Student: The target is a polymerase beta nucleotidyltransferase domain-containing protein from an unclassified Spirochaetota bacterium.

Target sequence: MRNKQFIKDIKHELEEEFGDLIYRVTLFGSRVARSAHNDSDYDVLIVLRKIIGWRAKDKIFDAIALLNIKYDCIIDAHIVAEPELLMLKGKQPYIQAALKTGVTA

Starting binder: MDEEEFEEVLEELFKLLKKKAKDVGEKIIFKILEKVGDLVDKLFKEQVPKIKEKGSKGEILYAYSRFRRIFHDFEDDILDFREKYKKKKKKKQ

Co-folded model of the target and the binder:
Amino acid sequence: MRNKQFIKDIKHELEEEFGDLIYRVTLFGSRVARSAHNDSDYDVLIVLRKIIGWRAKDKIFDAIALLNIKYDCIIDAHIVAEPELLMLKGKQPYIQAALKTGVTA
Amino acid sequence: MDEEEFEEVLEELFKLLKKKAKDVGEKIIFKILEKVGDLVDKLFKEQVPKIKEKGSKGEILYAYSRFRRIFHDFEDDILDFREKYKKKKKKKQ
Repeated sequence: MRNKQFIKDIKHELEEEFGDLIYRVTLFGSRVARSAHNDSDYDVLIVLRKIIGWRAKDKIFDAIALLNIKYDCIIDAHIVAEPELLMLKGKQPYIQAALKTGVTA
Repeated sequence: MDEEEFEEVLEELFKLLKKKAKDVGEKIIFKILEKVGDLVDKLFKEQVPKIKEKGSKGEILYAYSRFRRIFHDFEDDILDFREKYKKKKKKKQ
């Protein structure tokens, strides 16, 4: 519940700035299974609708940095474009695990 | 550890992996990237309690996101290089 609402809020914040570029936002990682720690260390996979250049990617990381401050947490952002899911970037085991078992908004 | 030190370490690792990328398999590259990512997470998490004590939390969280950006740029560069090499080799054959 808290994880689902958190990831929904993160996706909304990113959509406010980047619009339809943001396709899905998925919370994953072994830290999700440890509920007692509470709150600060989130692996987040951001799937974009298209491949973007480095300047646009930097803007997304800047937005994530501000969200870390706003939500008082540590978001470890991983960015992949939907077309890249068929390439080596998408074939990485951690990406595949996130797509299978993560909490998606 | 500071951002410049981290970037220098990754640049040296990138040079080494780039020289070997055509010779190593995809699974080996994935494993190396996984280990480097785990190390980055471990190193930063050892700093988190001390960061919270200092009170300049916003600056520290911003620095952390830049560490993660540097690693993700490294990850992208290695995988893009390997992808292009794979296509080149198949075209030659």

Tutor: Every structure and outcome here is a computer prediction, with no laboratory measurement behind it.

Student: Can you tell me whether K57→Q + H72→F in the binder damages the interface?

Tutor: Yes, predicted binding suffers badly. Binder K57 forms a salt bridge with target D72, while binder H72 sits against target F61 and H78 and hydrogen-bonds to target D76 and the A77 backbone. Glutamine lacks the charge and phenylalanine cannot make those bonds. The variant has no reliable pose, and either replacement could be responsible.

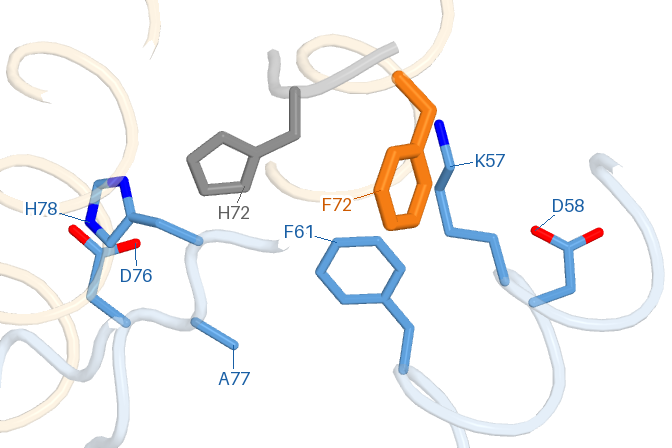
H72→F overlaid on the earlier pose near target F61, D76, A77 and H78, with the old side chain gray, the new one orange and target residues blue. The close-ups each come from a single predicted structure, whose polar contacts are dashed; some don't hold up in repeat predictions, and the text doesn't count them.

Student: Is K45→P likely to strengthen binding?

Tutor: No, it probably weakens it greatly. Binder K45, in helix 2, pairs with target D41. Proline removes that charge and tends to disrupt helices, and either effect might explain why the binder no longer docks convincingly.

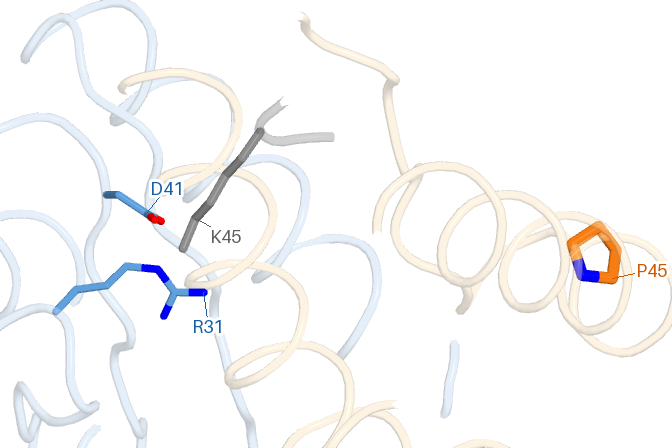
K45→P overlaid on the earlier pose, with target R31 and D41.

Student: Give me a call on D41→Q + Y62→D + E75→M: keep, cut, or indifferent?

Tutor: Cut; modelled binding falls sharply, leaving no dependable pose. Glutamine could ease repulsion between binder D41 and target D76. However, binder Y62 gives up the ring resting on target A65, and binder E75 can no longer hydrogen-bond to target Y94. Those losses may outweigh any relief.

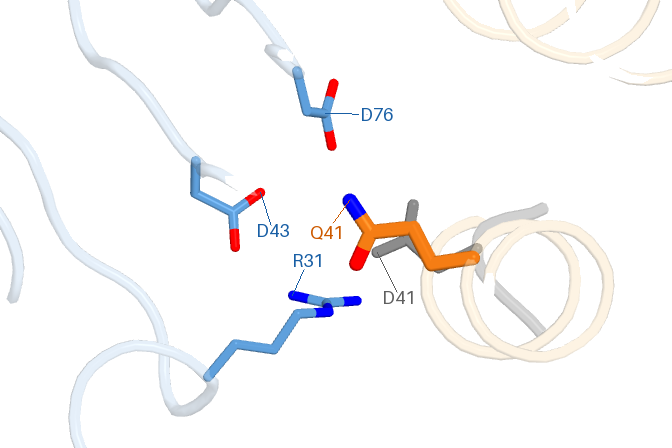
D41→Q overlaid on the earlier pose, with target R31, D43 and D76.

Student: L61→M: keep or toss, binding-wise?

Tutor: Either; predicted binding is about the same. Binder L61, in helix 3, lies against target N68 and I74. Methionine, also nonpolar, keeps both and reaches target C73, while binder D76 loses its packing against target K89. The starting design remains the running best.

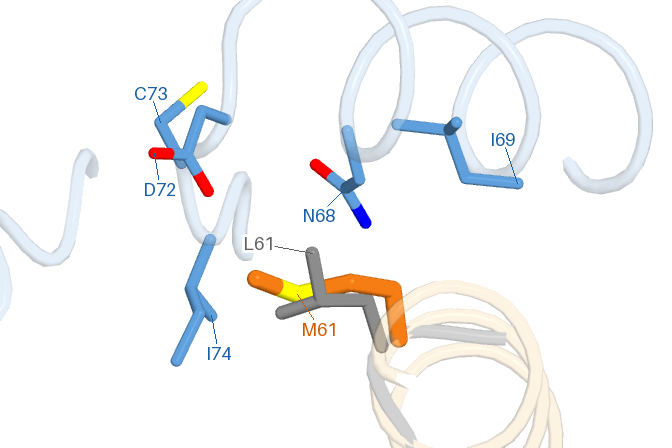
L61→M beside target N68, C73 and I74.

Student: Does E26→R + D73→E + K86→R damage the interface?

Tutor: Yes, binding likely suffers severely, and the pose becomes uncertain. Binder D73 is near target D58 and binder K86 near target K91, and both replacements preserve those like charges. Binder E26, which leans on target L88, reverses its charge. That is the most drastic chemical change, but it isn't isolated here.

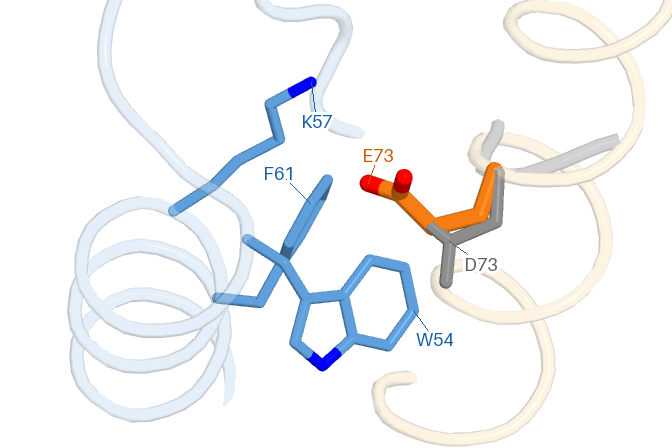
D73→E with target W54, K57 and F61.

Student: Is F30→L + R68→A + L79→Q likely to strengthen binding?

Tutor: No, it probably weakens it a great deal. Binder F30 covers target K91, Q92 and P93, binder R68 forms a salt bridge with target D76, and binder L79 rests on target K89 and Q92. Shrinking the first two and making the third polar may strip away too much support, and no credible pose remains.

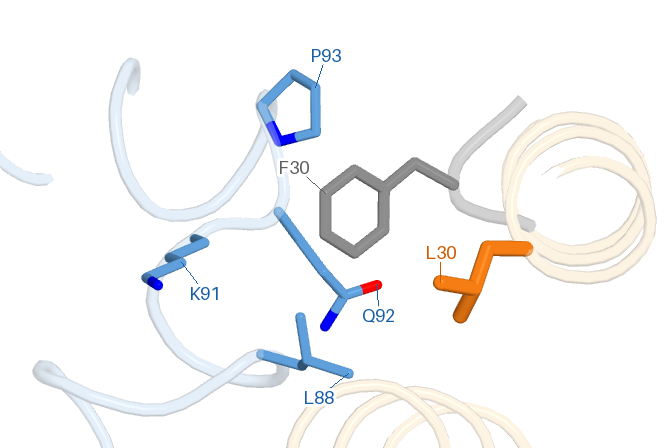
F30→L overlaid on the earlier pose, with target L88, K91, Q92 and P93.

Student: What's your call on R68→N + L79→Y?

Tutor: Cut; predicted binding is far worse, with no settled pose. Neutral asparagine cannot reproduce the salt bridge to target D76, and tyrosine may be too bulky where leucine meets target K89 and Q92.

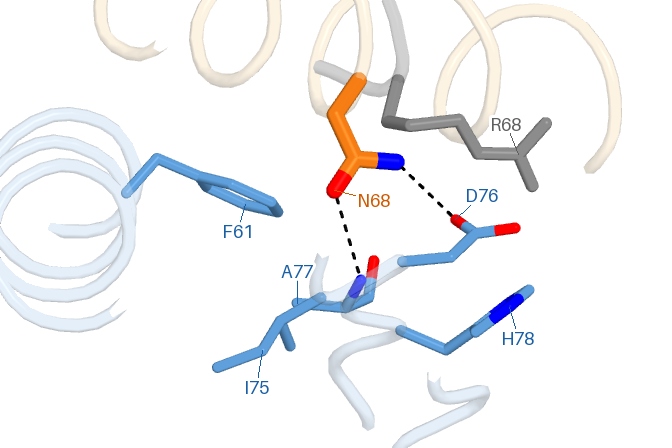
R68→N with target F61, D76, A77 and H78.

Student: E26→V + G58→P + R68→S: keep or toss?

Tutor: Toss; binding is expected to drop steeply, and the docking is unreliable. Valine shortens the side chain facing target L88. Proline may distort helix 3 where binder G58 grazes target I69. Serine again forfeits the salt bridge to target D76, a recurring suspect, though never changed alone.

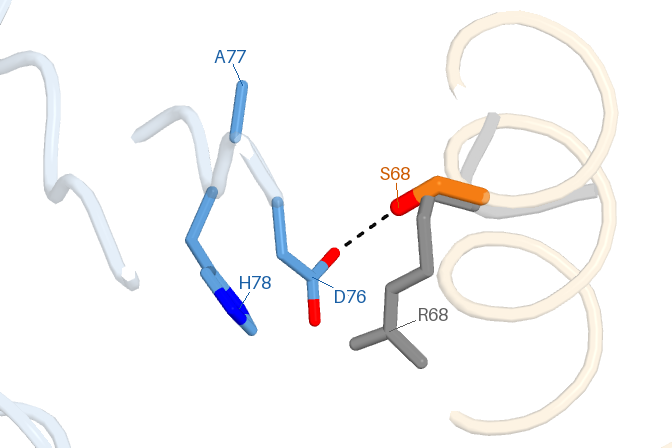
R68→S with target D76, A77 and H78.

Student: Would L61→W harm the interface?

Tutor: No, binding likely holds. Tryptophan keeps leucine's contacts with target N68 and I74 and adds D72 and C73, while binder D76 again stops packing against target K89. The site apparently has room for a large ring, but bulk alone brings no gain, so the running best is unchanged.

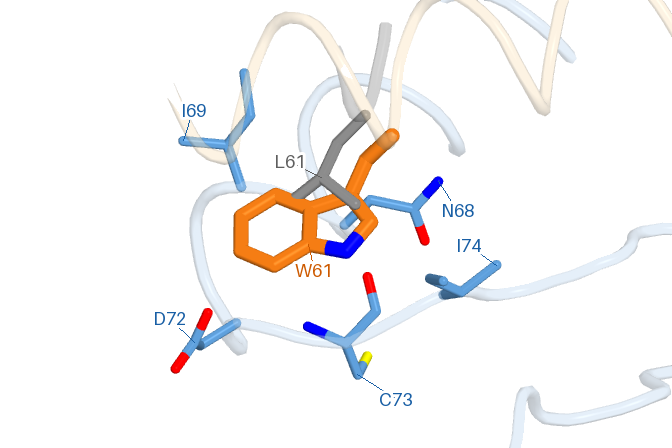
L61→W beside target N68, D72, C73 and I74.

Student: Is E26→F likely to strengthen binding?

Tutor: No, it probably weakens it greatly, leaving no trustworthy pose. Binder E26 touches target L88, so a nonpolar ring might seem suitable, and that contact doesn't explain the result. Here, though, the replacement stands alone, so this position evidently matters.

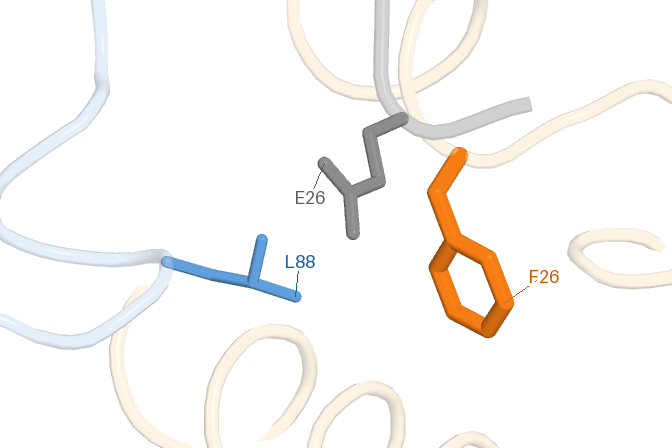
E26→F overlaid on the earlier pose beside target L88.

Student: Give me a call on L61→Y + Y64→F + R82→Y.

Tutor: Keep; predicted binding improves, making this the running best. Binder Y61 spreads across target N68, I69, D72, C73 and I74, hydrogen-bonding to D72 and the C73 backbone. Binder F64 keeps target I74 and adds D76, whereas binder Y82 only brushes target L88, which arginine pressed against. Elsewhere, binder K45 gains a salt bridge to target D43, and binder H72 loses its backbone bond. Since methionine and tryptophan change little at 61, tyrosine's hydrogen bonds are a plausible benefit, but the three replacements share the credit.

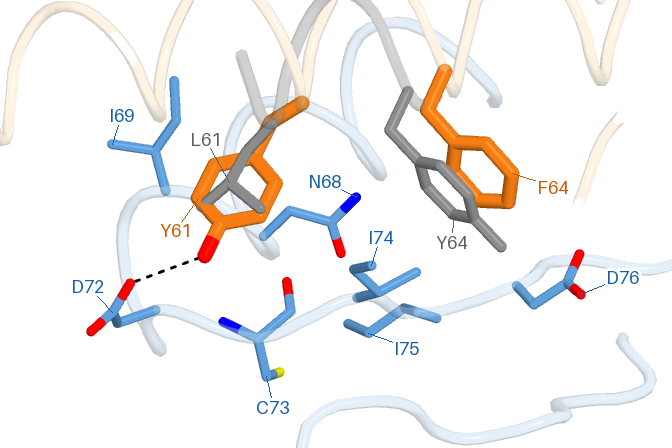
L61→Y + Y64→F with target N68, I69, D72, C73, I74 and D76.

Student: Y61→H + R68→L: keep or toss?

Tutor: Toss; modelled binding worsens. The smaller histidine retains the bond to the target C73 backbone but loses target D72 and I74. Leucine at 68 nestles against target F61, D76 and A77 without arginine's salt bridge. Binder K45 also loses its bridges to target D41 and D43. Weaker polar anchoring is a reasonable explanation.

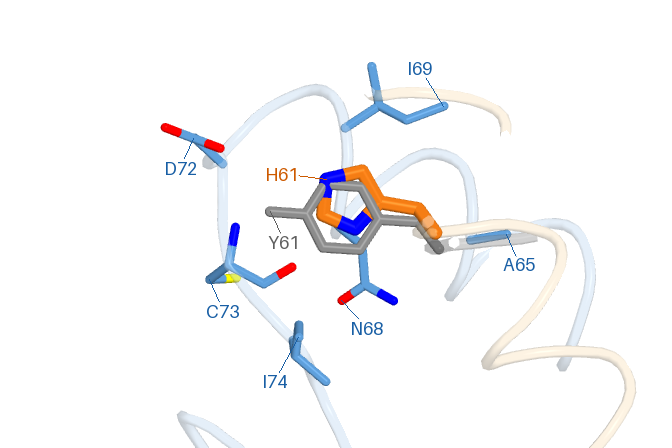
Y61→H with target N68, I69, D72, C73 and I74.

Student: Does F44→L + E83→N damage the interface?

Tutor: Yes, binding likely suffers. Binder F44 only skims target I74, and leucine makes no lasting contact. Binder E83 lies against target M87 and hydrogen-bonds to the L88 backbone, while the shorter asparagine hardly reaches L88. Binder K45 loses contacts too, including its bridge to target D43. Reduced reach at either position may be the cost.

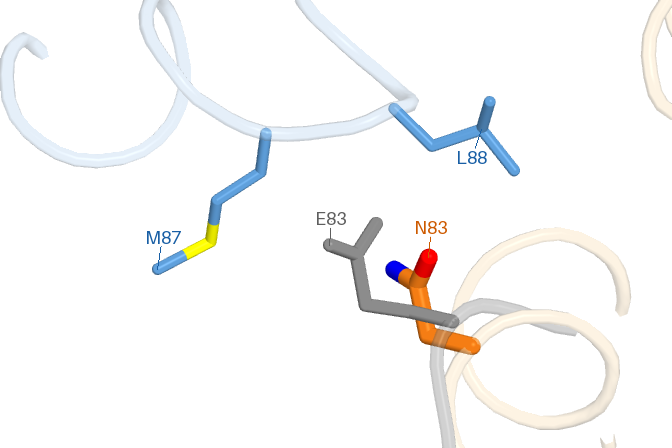
E83→N beside target M87 and L88.

Student: Is G37→Y likely to strengthen binding?

Tutor: Yes, likely, and it becomes the running best. Binder G37, in helix 2, has no stable contact. Tyrosine reaches across to rest on target H78 and hydrogen-bond to target D76. Binder H72 regains target H78 and the A77 backbone bond, binder D41 no longer sits near target D76, and binder K45 trades target D41 for D39. This replacement earns the credit alone, probably by filling a gap with a ring that also bonds.

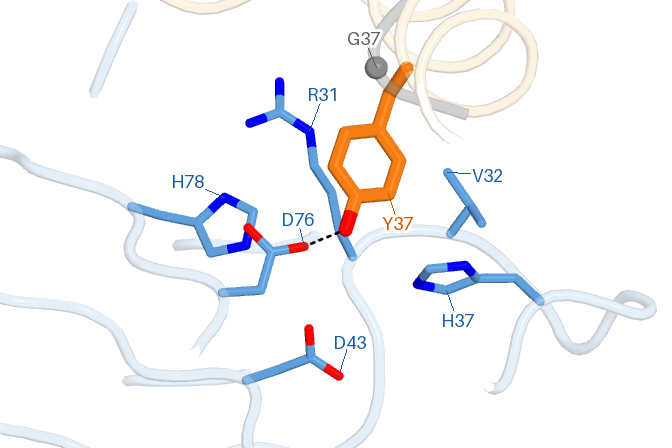
G37→Y with target R31, V32, D76 and H78.

Student: What's your call on D41→G + S65→I?

Tutor: Keep; predicted binding improves again, giving a new running best. Binder S65 scarcely meets target F61 and A65, whereas isoleucine packs against both and I64, suiting that nonpolar helix face. Glycine at 41 gives up packing and a hydrogen bond with target H37 but removes a like charge near target D39, and binder K42 and K45 now lean on target H37. Either replacement, or both, could supply the gain.

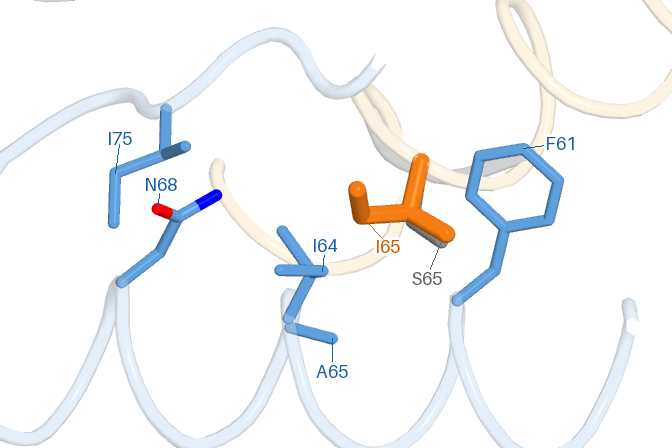
S65→I against target F61, I64 and A65.

Student: L33→I + E75→V: keep or toss?

Tutor: Toss; predicted binding is far worse. Binder E75 now forms a salt bridge with target R31 and a hydrogen bond with target Q92, and valine can make neither. Binder L33 just grazes those two residues, and isoleucine only Q92. Binder E34 and Y37 also lose target V32. Losing glutamate seems the likelier cause, though it isn't separated from its companion.

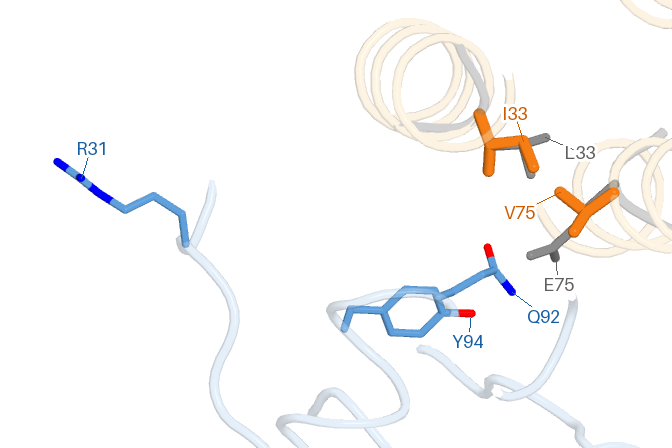
L33→I + E75→V with target R31, Q92 and Y94.

Student: Which design comes out best overall?

Tutor: The one carrying G37→Y + D41→G + L61→Y + Y64→F + S65→I + R82→Y. Its interface is confidently modelled, and its predicted binding is far better than the starting design's.

Its sequence: MDEEEFEEVLEELFKLLKKKAKDVGEKIIFKILEKVYDLVGKLFKEQVPKIKEKGSKGEIYYAFIRFRRIFHDFEDDILDFYEKYKKKKKKKQ

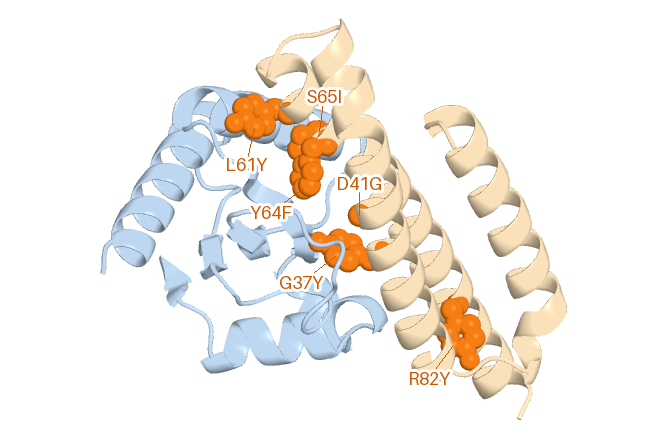
The whole final complex, with the target pale blue, the binder pale orange and side chains that differ from the start as orange spheres.

Student: So what does this target want from a binder?

Tutor: The predictions favor close packing by helices 2 and 3, anchored by polar bonds. Tyrosines suit binder 37, reaching target D76 and H78, and binder 61, reaching target D72 and C73. Nonpolar side chains suit binder 65 against target F61, I64 and A65, binder 64 against target I74, and binder 30 and 79 along target residues 88 to 93.

They also favor complementary charges: binder K45, K57 and R68 facing target D39, D72 and D76 respectively, and binder E75 facing target R31. Binder H72 and E83 supply bonds to the target backbone, and binder E26 is best left alone. Much of this rests on combined replacements, so individual contributions remain uncertain.

The predictions argue against prolines in these helices, shortening side chains that reach the target, and swapping charged anchors for neutral ones. Added bulk looks most useful where it fills a gap with matching chemistry.